The target is a DUF306 domain-containing protein from Vibrio caribbeanicus.

Target sequence: MKNSFWISALLGLLPSLCIGQSFEQADQPAVHDVALGNWLLHTIDEHSPYGEPTLIITHDNVYGHTGCNRLFTAIRSFEAGQWDIHALNMTEKLCTAALSNQEEKLILGFEANPNITINAAKNVLTFSTHQTTLIYHRVN

Starting nanobody, numbered sequentially along the chain: EVQLVESGGGLVQTGDSLRLSCAASGSNFSPYINAWFRQAPGKQRELVARVSSLGLLIYADFAKVRFTISRDTAKQTVYLQMSSLRPEDTAVYYCAVAVGDGPYWGQGTQVTVSS

Here is the predicted structure of the unmutated complex.
């Protein structure tokens, strides 16, 4: 095969030029990658939640508890702080007014095209919509 | 303490429409969450539709096209309008409300859809 001779010539020319010199790298981890893990709801619109609602974000799925029902859905995409999720699958309890109203705010926060951000320390996850702000804290 | 009185159930034919009503009484002038559930023979009770105090509507997949929940707060009544009924819609339909320390449930009304 005649291609063997060309590889040797190319190696002599490139090592001196510029490996890594103009690499302005701003590859920040995707919000999805940073958001992986277990989260506990800290506030809904600056108010403490009832119960201990949770959220678990994986590569493919979201699992949670609203204080009333458990929820599960698959992630279609999660890019640029926006997620596109399948319809929520939820257990079907009807709870007290406080827990049921809270659950409905959480559903709205997940499904109303939220802006999803995480702080520099990677321990505060925020969902923002026109109507509600959800703040989650990472748990171990 | 809330009492719920359901009406409008019965025997109908495939393709018919039916409107269920649920009248609430007691101390319930505050905004509330209303729901319709159903339970078919041998099945678990399942959500049909829910309306929040803020007006958010949630429907089960089977109900999204054919069923409509609505609420008349002046009459303290919630409705389930069912259209294009099928034999698989045969079930006991329950009205429920989340208020105070509830939920509170009605006794259920039978809907039977024959072919």
């Amino acid at each position: 095969m005649k291609n063997s001779f060309w590889i040797s010539a190319l190696l002599g020319l490139l090592p001196s030029l510029c490996i890594g010199q103009s690499f302005e790298q701003a590859d920040q981890p995707a919000v999805h990658d940073v958001a992986l893990g277990n989260w506990l709801l800290h506030t809904i619109d600056e108010h403490s939640p009832y119960g201990e609602p949770t959220l678990i974000i994986t590569h493919d799925n979201v699992y949670g508890h609203t204080g009333c029902n458990r929820l599960f859905t698959a992630i279609r995409s999660f890019e640029a702080g926006q997620w596109d999720i399948h319809a929520l699958n939820m257990t079907e309890k009807l709870c007290t007014a406080a827990l049921s109203n809270q659950e409905e705010k959480l559903i709205l926060g997940f499904e109303a095209n939220p802006n999803i951000t995480i702080n520099a320390a990677k321990n505060v996850l925020t969902f923002s919509t026109h109507q509600t702000t959800l703040i989650y804290h990472r748990v171990n | 303490e809330v009492q719920l009185v359901e009406s409008g159930g019965g025997l109908v034919q495939t393709g018919d429409s039916l409107r269920l009503s649920c009248a609430a009484s007691g101390s319930n002038f505050s905004p509330y969450i209303n729901a319709w559930f159903r339970q078919a023979p041998g099945k678990q009770r399942e959500l049909v539709a829910r309306v929040s105090s803020l007006g958010l509507l949630i429907y089960a997949d089977f109900a999204k096209v054919r069923f409509t929940i609505s609420r008349d707060t002046a009459k303290q009544t919630v409705y389930l309008q069912m259209s294009s009924l099928r034999p698989e819609d045969t079930a006991v339909y329950y009205c429920a409300v989340a208020v105070g320390d509830g939920p509170y449930w009605g006794q259920g009304t039978q809907v039977t859809v024959s072919s």

Binding has not been measured here, so every structure and outcome is a computed prediction.

Problem: Could R50T give the binder a tighter hold on the target?

Solution: No, the predicted hold is looser. In the starting design, R50 in the binder's CDR2 forms a salt bridge with E103 on a target helix. Threonine is short and neutral, and the variant cannot be placed on the target with confidence. Losing the charge pair is the likely cause, and the starting design remains the running best.

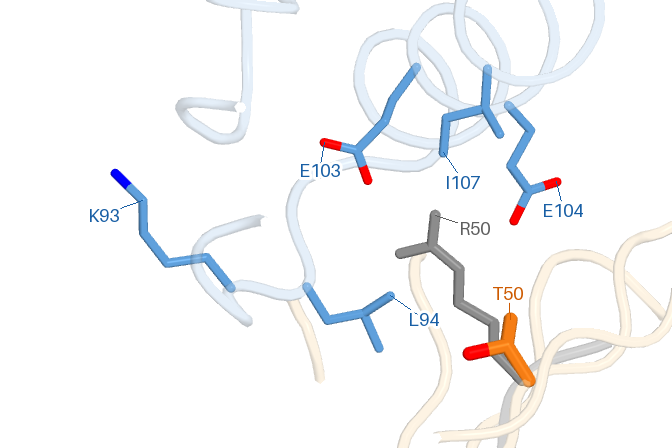
R50T laid onto the earlier pose, with the old side chain gray, the new one orange, and target K93, L94, E103, E104 and I107 blue. Each close-up shows one of several predicted models, with close polar atoms joined by dashes; the text goes by what most predictions agree on, which may be fewer bonds.

Problem: Is the A96L variant worse at binding than the running best?

Solution: Yes, it is predicted to be worse. The binder's A96, at the base of CDR3, only grazes target L94. A leucine might seem able to enlarge that hydrophobic contact, but the variant has no reliable pose. There may be too little room for the larger side chain.

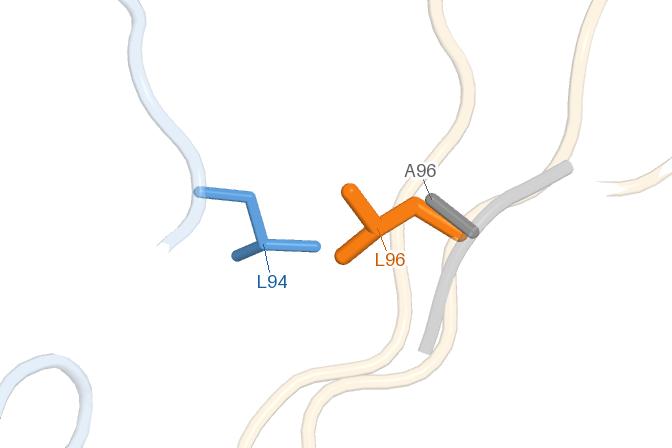
A96L laid onto the earlier pose, beside target L94.

Problem: Does A98P make the binder stick better to the target?

Solution: No, it makes modelled binding worse. A98 in the binder's CDR3 rests against target L94, whereas the proline variant finds no clear way to dock. Proline is also nonpolar, but it restricts the backbone and removes an amide hydrogen, which could distort the loop.

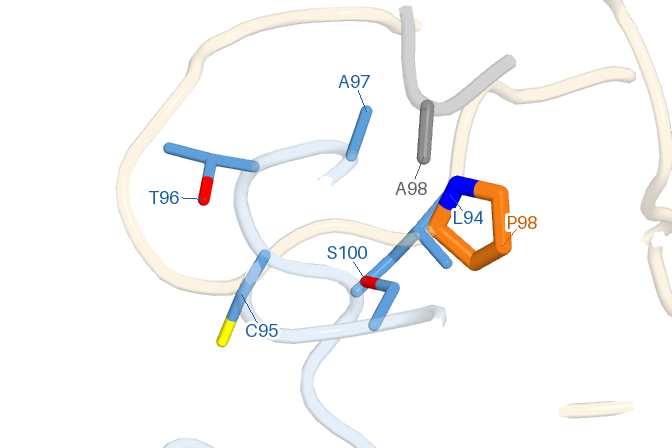
A98P overlaid on the earlier pose, with target L94, C95, T96, A97 and S100.

Problem: Does the binder bind the target better with R50S?

Solution: No, it is expected to bind worse. Serine can form hydrogen bonds, but like threonine it lacks the reach and charge that arginine uses to pair with target E103. The binder's placement becomes uncertain, suggesting that polarity alone is not enough here.

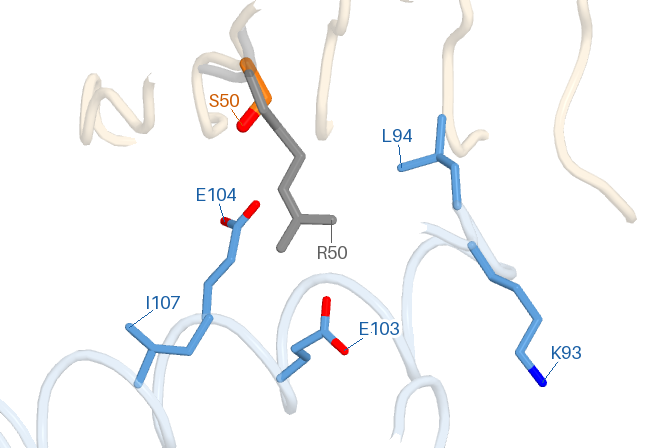
R50S overlaid on the earlier pose, near target E103, E104 and I107.

Problem: Is the G100L variant a stronger binder than the running best?

Solution: No, it is computed to be weaker. G100 in the binder's CDR3 makes a backbone-to-backbone hydrogen bond with target A97, and with leucine no dependable complex emerges. Having no side chain probably lets glycine bring the two backbones close, or take a bend that leucine resists.

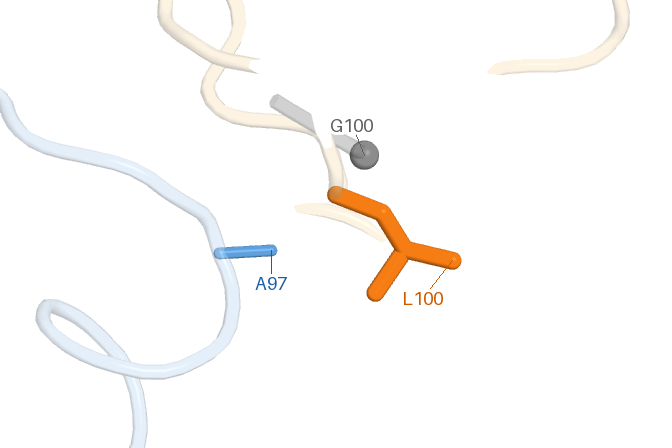
G100L beside target A97.

Problem: Does S53D bring about stronger binding than that of the running best?

Solution: Yes, stronger binding is predicted. S53 in the binder's CDR2 hydrogen-bonds to target N101, while the aspartate has no lasting contact with the target. Elsewhere, the binder's Y32 now packs against N101. The benefit may therefore be indirect, since the aspartate's own contacts do not explain it. S53D is carried forward into the running best.

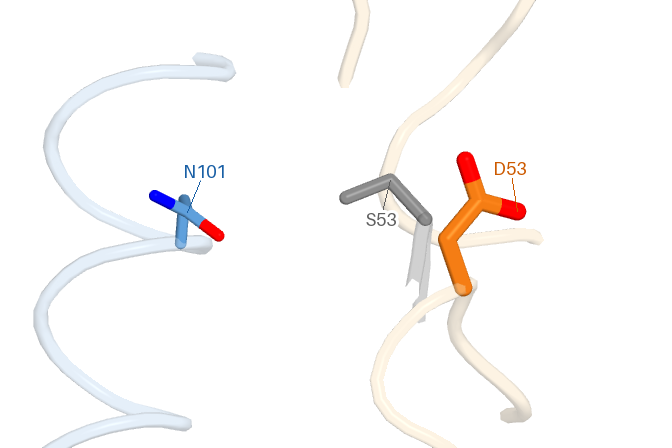
S53D beside target N101.

Problem: Could R50H tighten the binder's hold on the target?

Solution: No, the modelled hold is far looser. With S53D in place, the binder's R50 forms salt bridges with both E103 and E104 of the target. Histidine is shorter and mostly uncharged at neutral pH, so it probably cannot serve this acidic pair. The variant has no trustworthy pose.

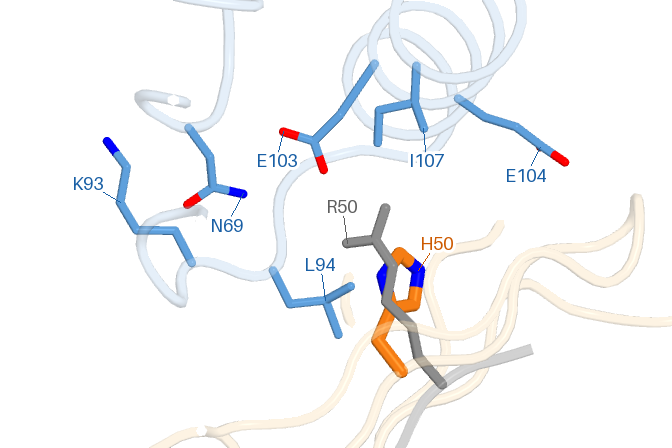
R50H with target N69, K93, L94, E103, E104 and I107.

Problem: Is the S52L variant worse at binding than the running best?

Solution: Yes, far worse in the prediction. S52 in the binder's CDR2 hydrogen-bonds to target E104, while the leucine variant does not dock convincingly. Leucine removes the hydroxyl and would put a bulky hydrocarbon beside a carboxylate, and either could account for the loss.

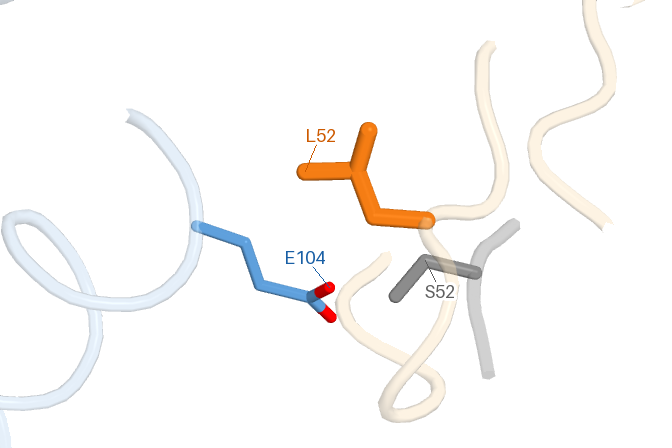
S52L beside target E104.

Problem: Does S52R help the binder stick to the target?

Solution: No, it makes predicted binding much worse. Trading serine's hydrogen bond to target E104 for a salt bridge sounds attractive, yet no well-defined complex results. Arginine may simply be too long for a spot where serine already reaches its partner. Opposite charges help only when the geometry lets them meet.

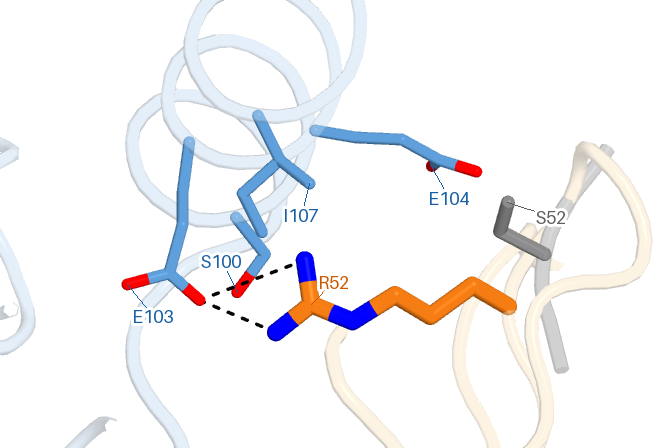
S52R with target S100, E103, E104 and I107.

Problem: Does the binder bind the target better with R50N?

Solution: No, computed binding is far worse. Asparagine offers a short, neutral amide in place of the arginine that bridges to target E103 and E104, and the pose becomes unreliable. Together with threonine, serine and histidine, it suggests that binder position 50 needs length and positive charge.

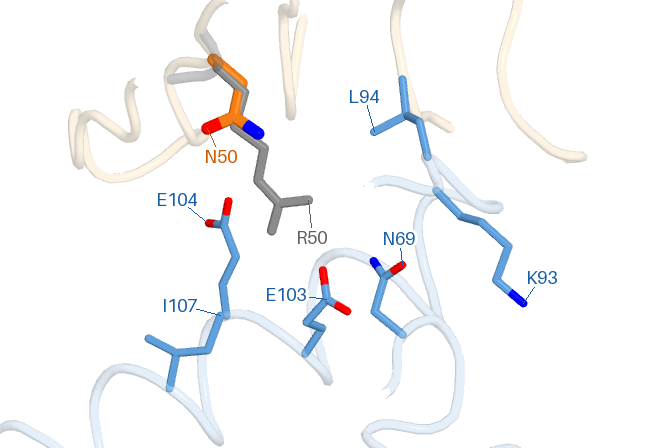
R50N laid onto the earlier pose, near target L94, E103, E104 and I107.

Problem: Is the G102S variant a stronger binder than the running best?

Solution: No, it is predicted to be much weaker. The backbone of G102 in the binder's CDR3 hydrogen-bonds to the backbone of target T96. Serine could in principle keep that bond, but the variant cannot be positioned with any certainty. As at binder position 100, the loop may depend on glycine's small size or backbone freedom.

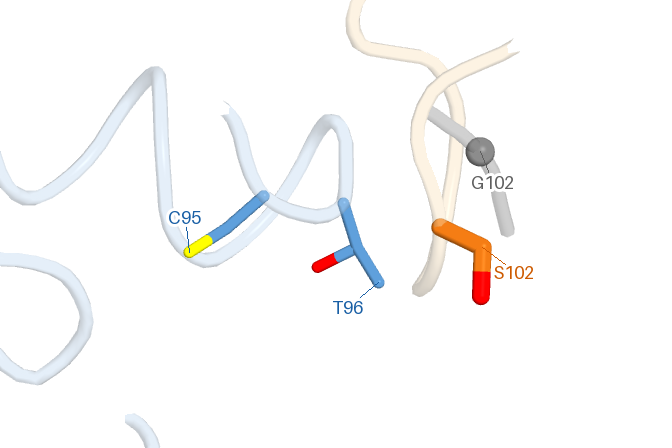
G102S overlaid on the earlier pose, beside target C95 and T96.

Problem: Does L54G bring about stronger binding than that of the running best?

Solution: No, modelled binding weakens sharply. L54 in the binder's CDR2 lies against target E104, and glycine keeps no stable contact. Glutamate has a nonpolar stretch below its charged tip that a leucine can cover. Losing this packing, perhaps along with a floppier loop, plausibly explains the drop.

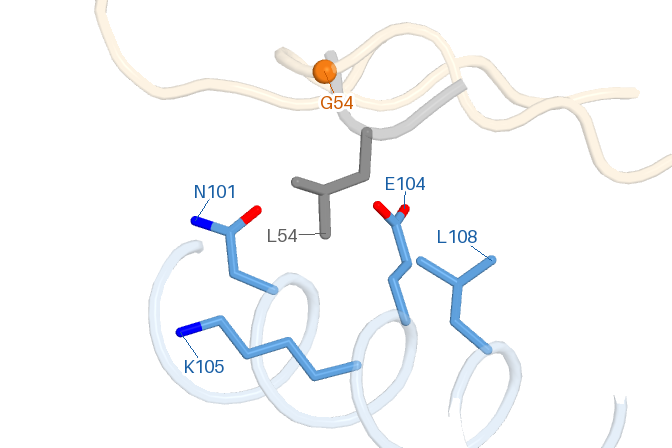
L54G with target N101, E104, K105 and L108.

Problem: Could S52T give the binder a tighter hold on the target?

Solution: No, a far looser hold is expected. Threonine retains a hydroxyl like the one the binder's S52 uses to bond with target E104, yet the variant settles into no convincing pose. Its extra methyl group branches close to the backbone and may crowd the site or strain CDR2.

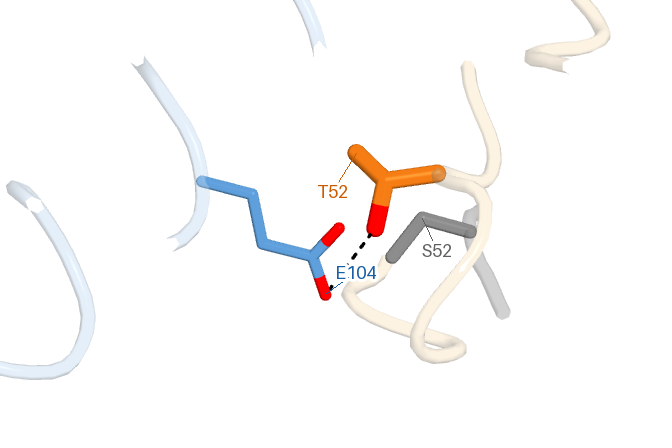
S52T beside target E104.

Problem: Is the Y32V variant worse at binding than the running best?

Solution: No, it is predicted to be better. Y32 in the binder's CDR1 packs against target A97 and N101, and valine keeps both contacts while adding S100. A compact hydrophobic side chain probably sits more snugly on this helix than a large ring does. The binder's D53 also comes close to target E104, a pairing of like charges that does not cancel the gain. Y32V joins S53D in the running best.

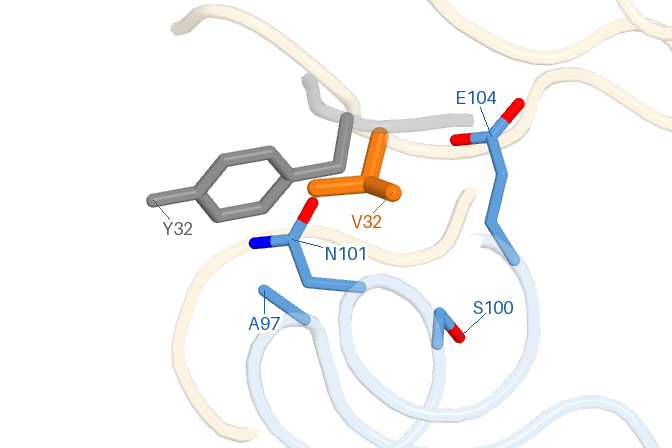
Y32V with target A97, S100, N101 and E104.

Problem: Does L57T make the binder stick better to the target?

Solution: No, predicted binding stays roughly where it is. Neither leucine nor threonine at this CDR2 position touches the target consistently, which is probably why a smaller, more polar side chain matters so little. The change is not kept.

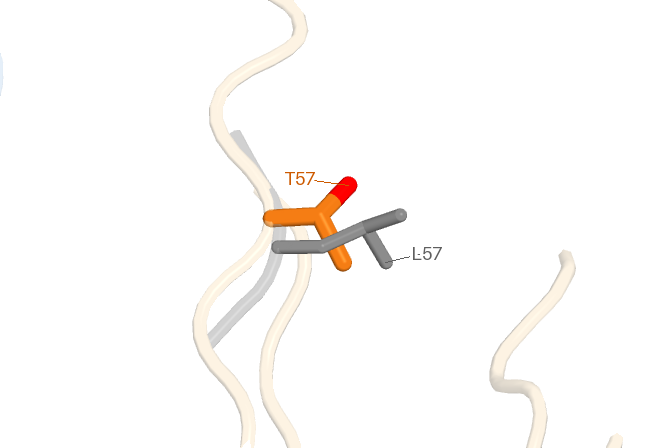
L57T, with no target residue close enough to be drawn.

Problem: Does the binder bind the target better with S52T, now that it carries Y32V+S53D?

Solution: No, it is again computed to bind far worse. This time threonine both hydrogen-bonds to target E104 and packs against it, just as serine does, so the contacts do not explain the loss. Subtle crowding or strain from the methyl group remains a possibility. Serine stays.

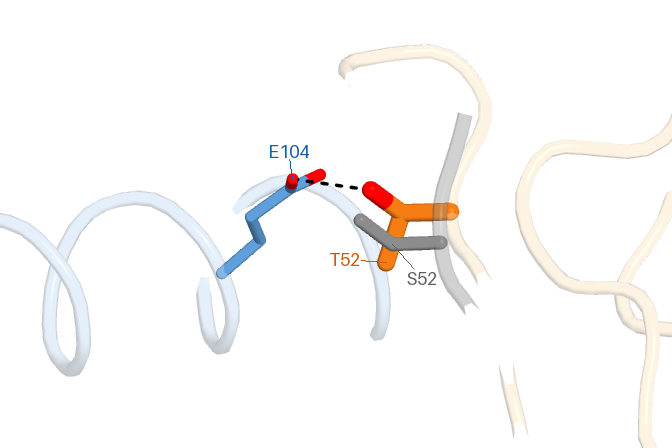
S52T in the Y32V+S53D binder, beside target E104.

The best design overall is Y32V+S53D. It is predicted to bind far better than the starting design, and its modelled interface is moderately confident.

Final sequence: EVQLVESGGGLVQTGDSLRLSCAASGSNFSPVINAWFRQAPGKQRELVARVSDLGLLIYADFAKVRFTISRDTAKQTVYLQMSSLRPEDTAVYYCAVAVGDGPYWGQGTQVTVSS

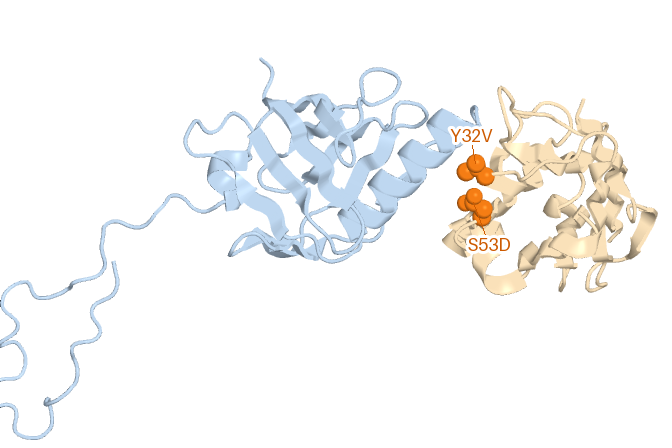
The whole final complex, with the target pale blue, the binder pale orange and the changed side chains V32 and D53 as orange spheres.

The predictions favor a binder that grips both the target loop around L94 and the helical stretch that follows it. Target L94 is surrounded by the binder's nonpolar I33, F37, A98 and P103, while the binder's L47 packs against target E92 and hydrogen-bonds to it through the backbone. CDR3 fares better with its small residues intact: alanine at 96 and 98, and glycine at 100 and 102. The binder's G100 keeps its backbone bond to target A97, although the bond from G102 to target T96 is not seen in the final complex.

Along the helix, the predictions favor a compact valine at binder position 32, against target A97, S100 and N101, and an arginine at 50 to pair with target E103. Target E104 is best met by a small, unbranched serine at 52, with the binder's L54 and L56 packing against it too. Aspartate is preferred to serine at 53, though the reason is unclear, and position 57 tolerates threonine. The changes to avoid are shortening or neutralizing R50, enlarging S52 even by a methyl group, stripping the side chain from L54, and adding bulk or rigidity to the small residues of CDR3.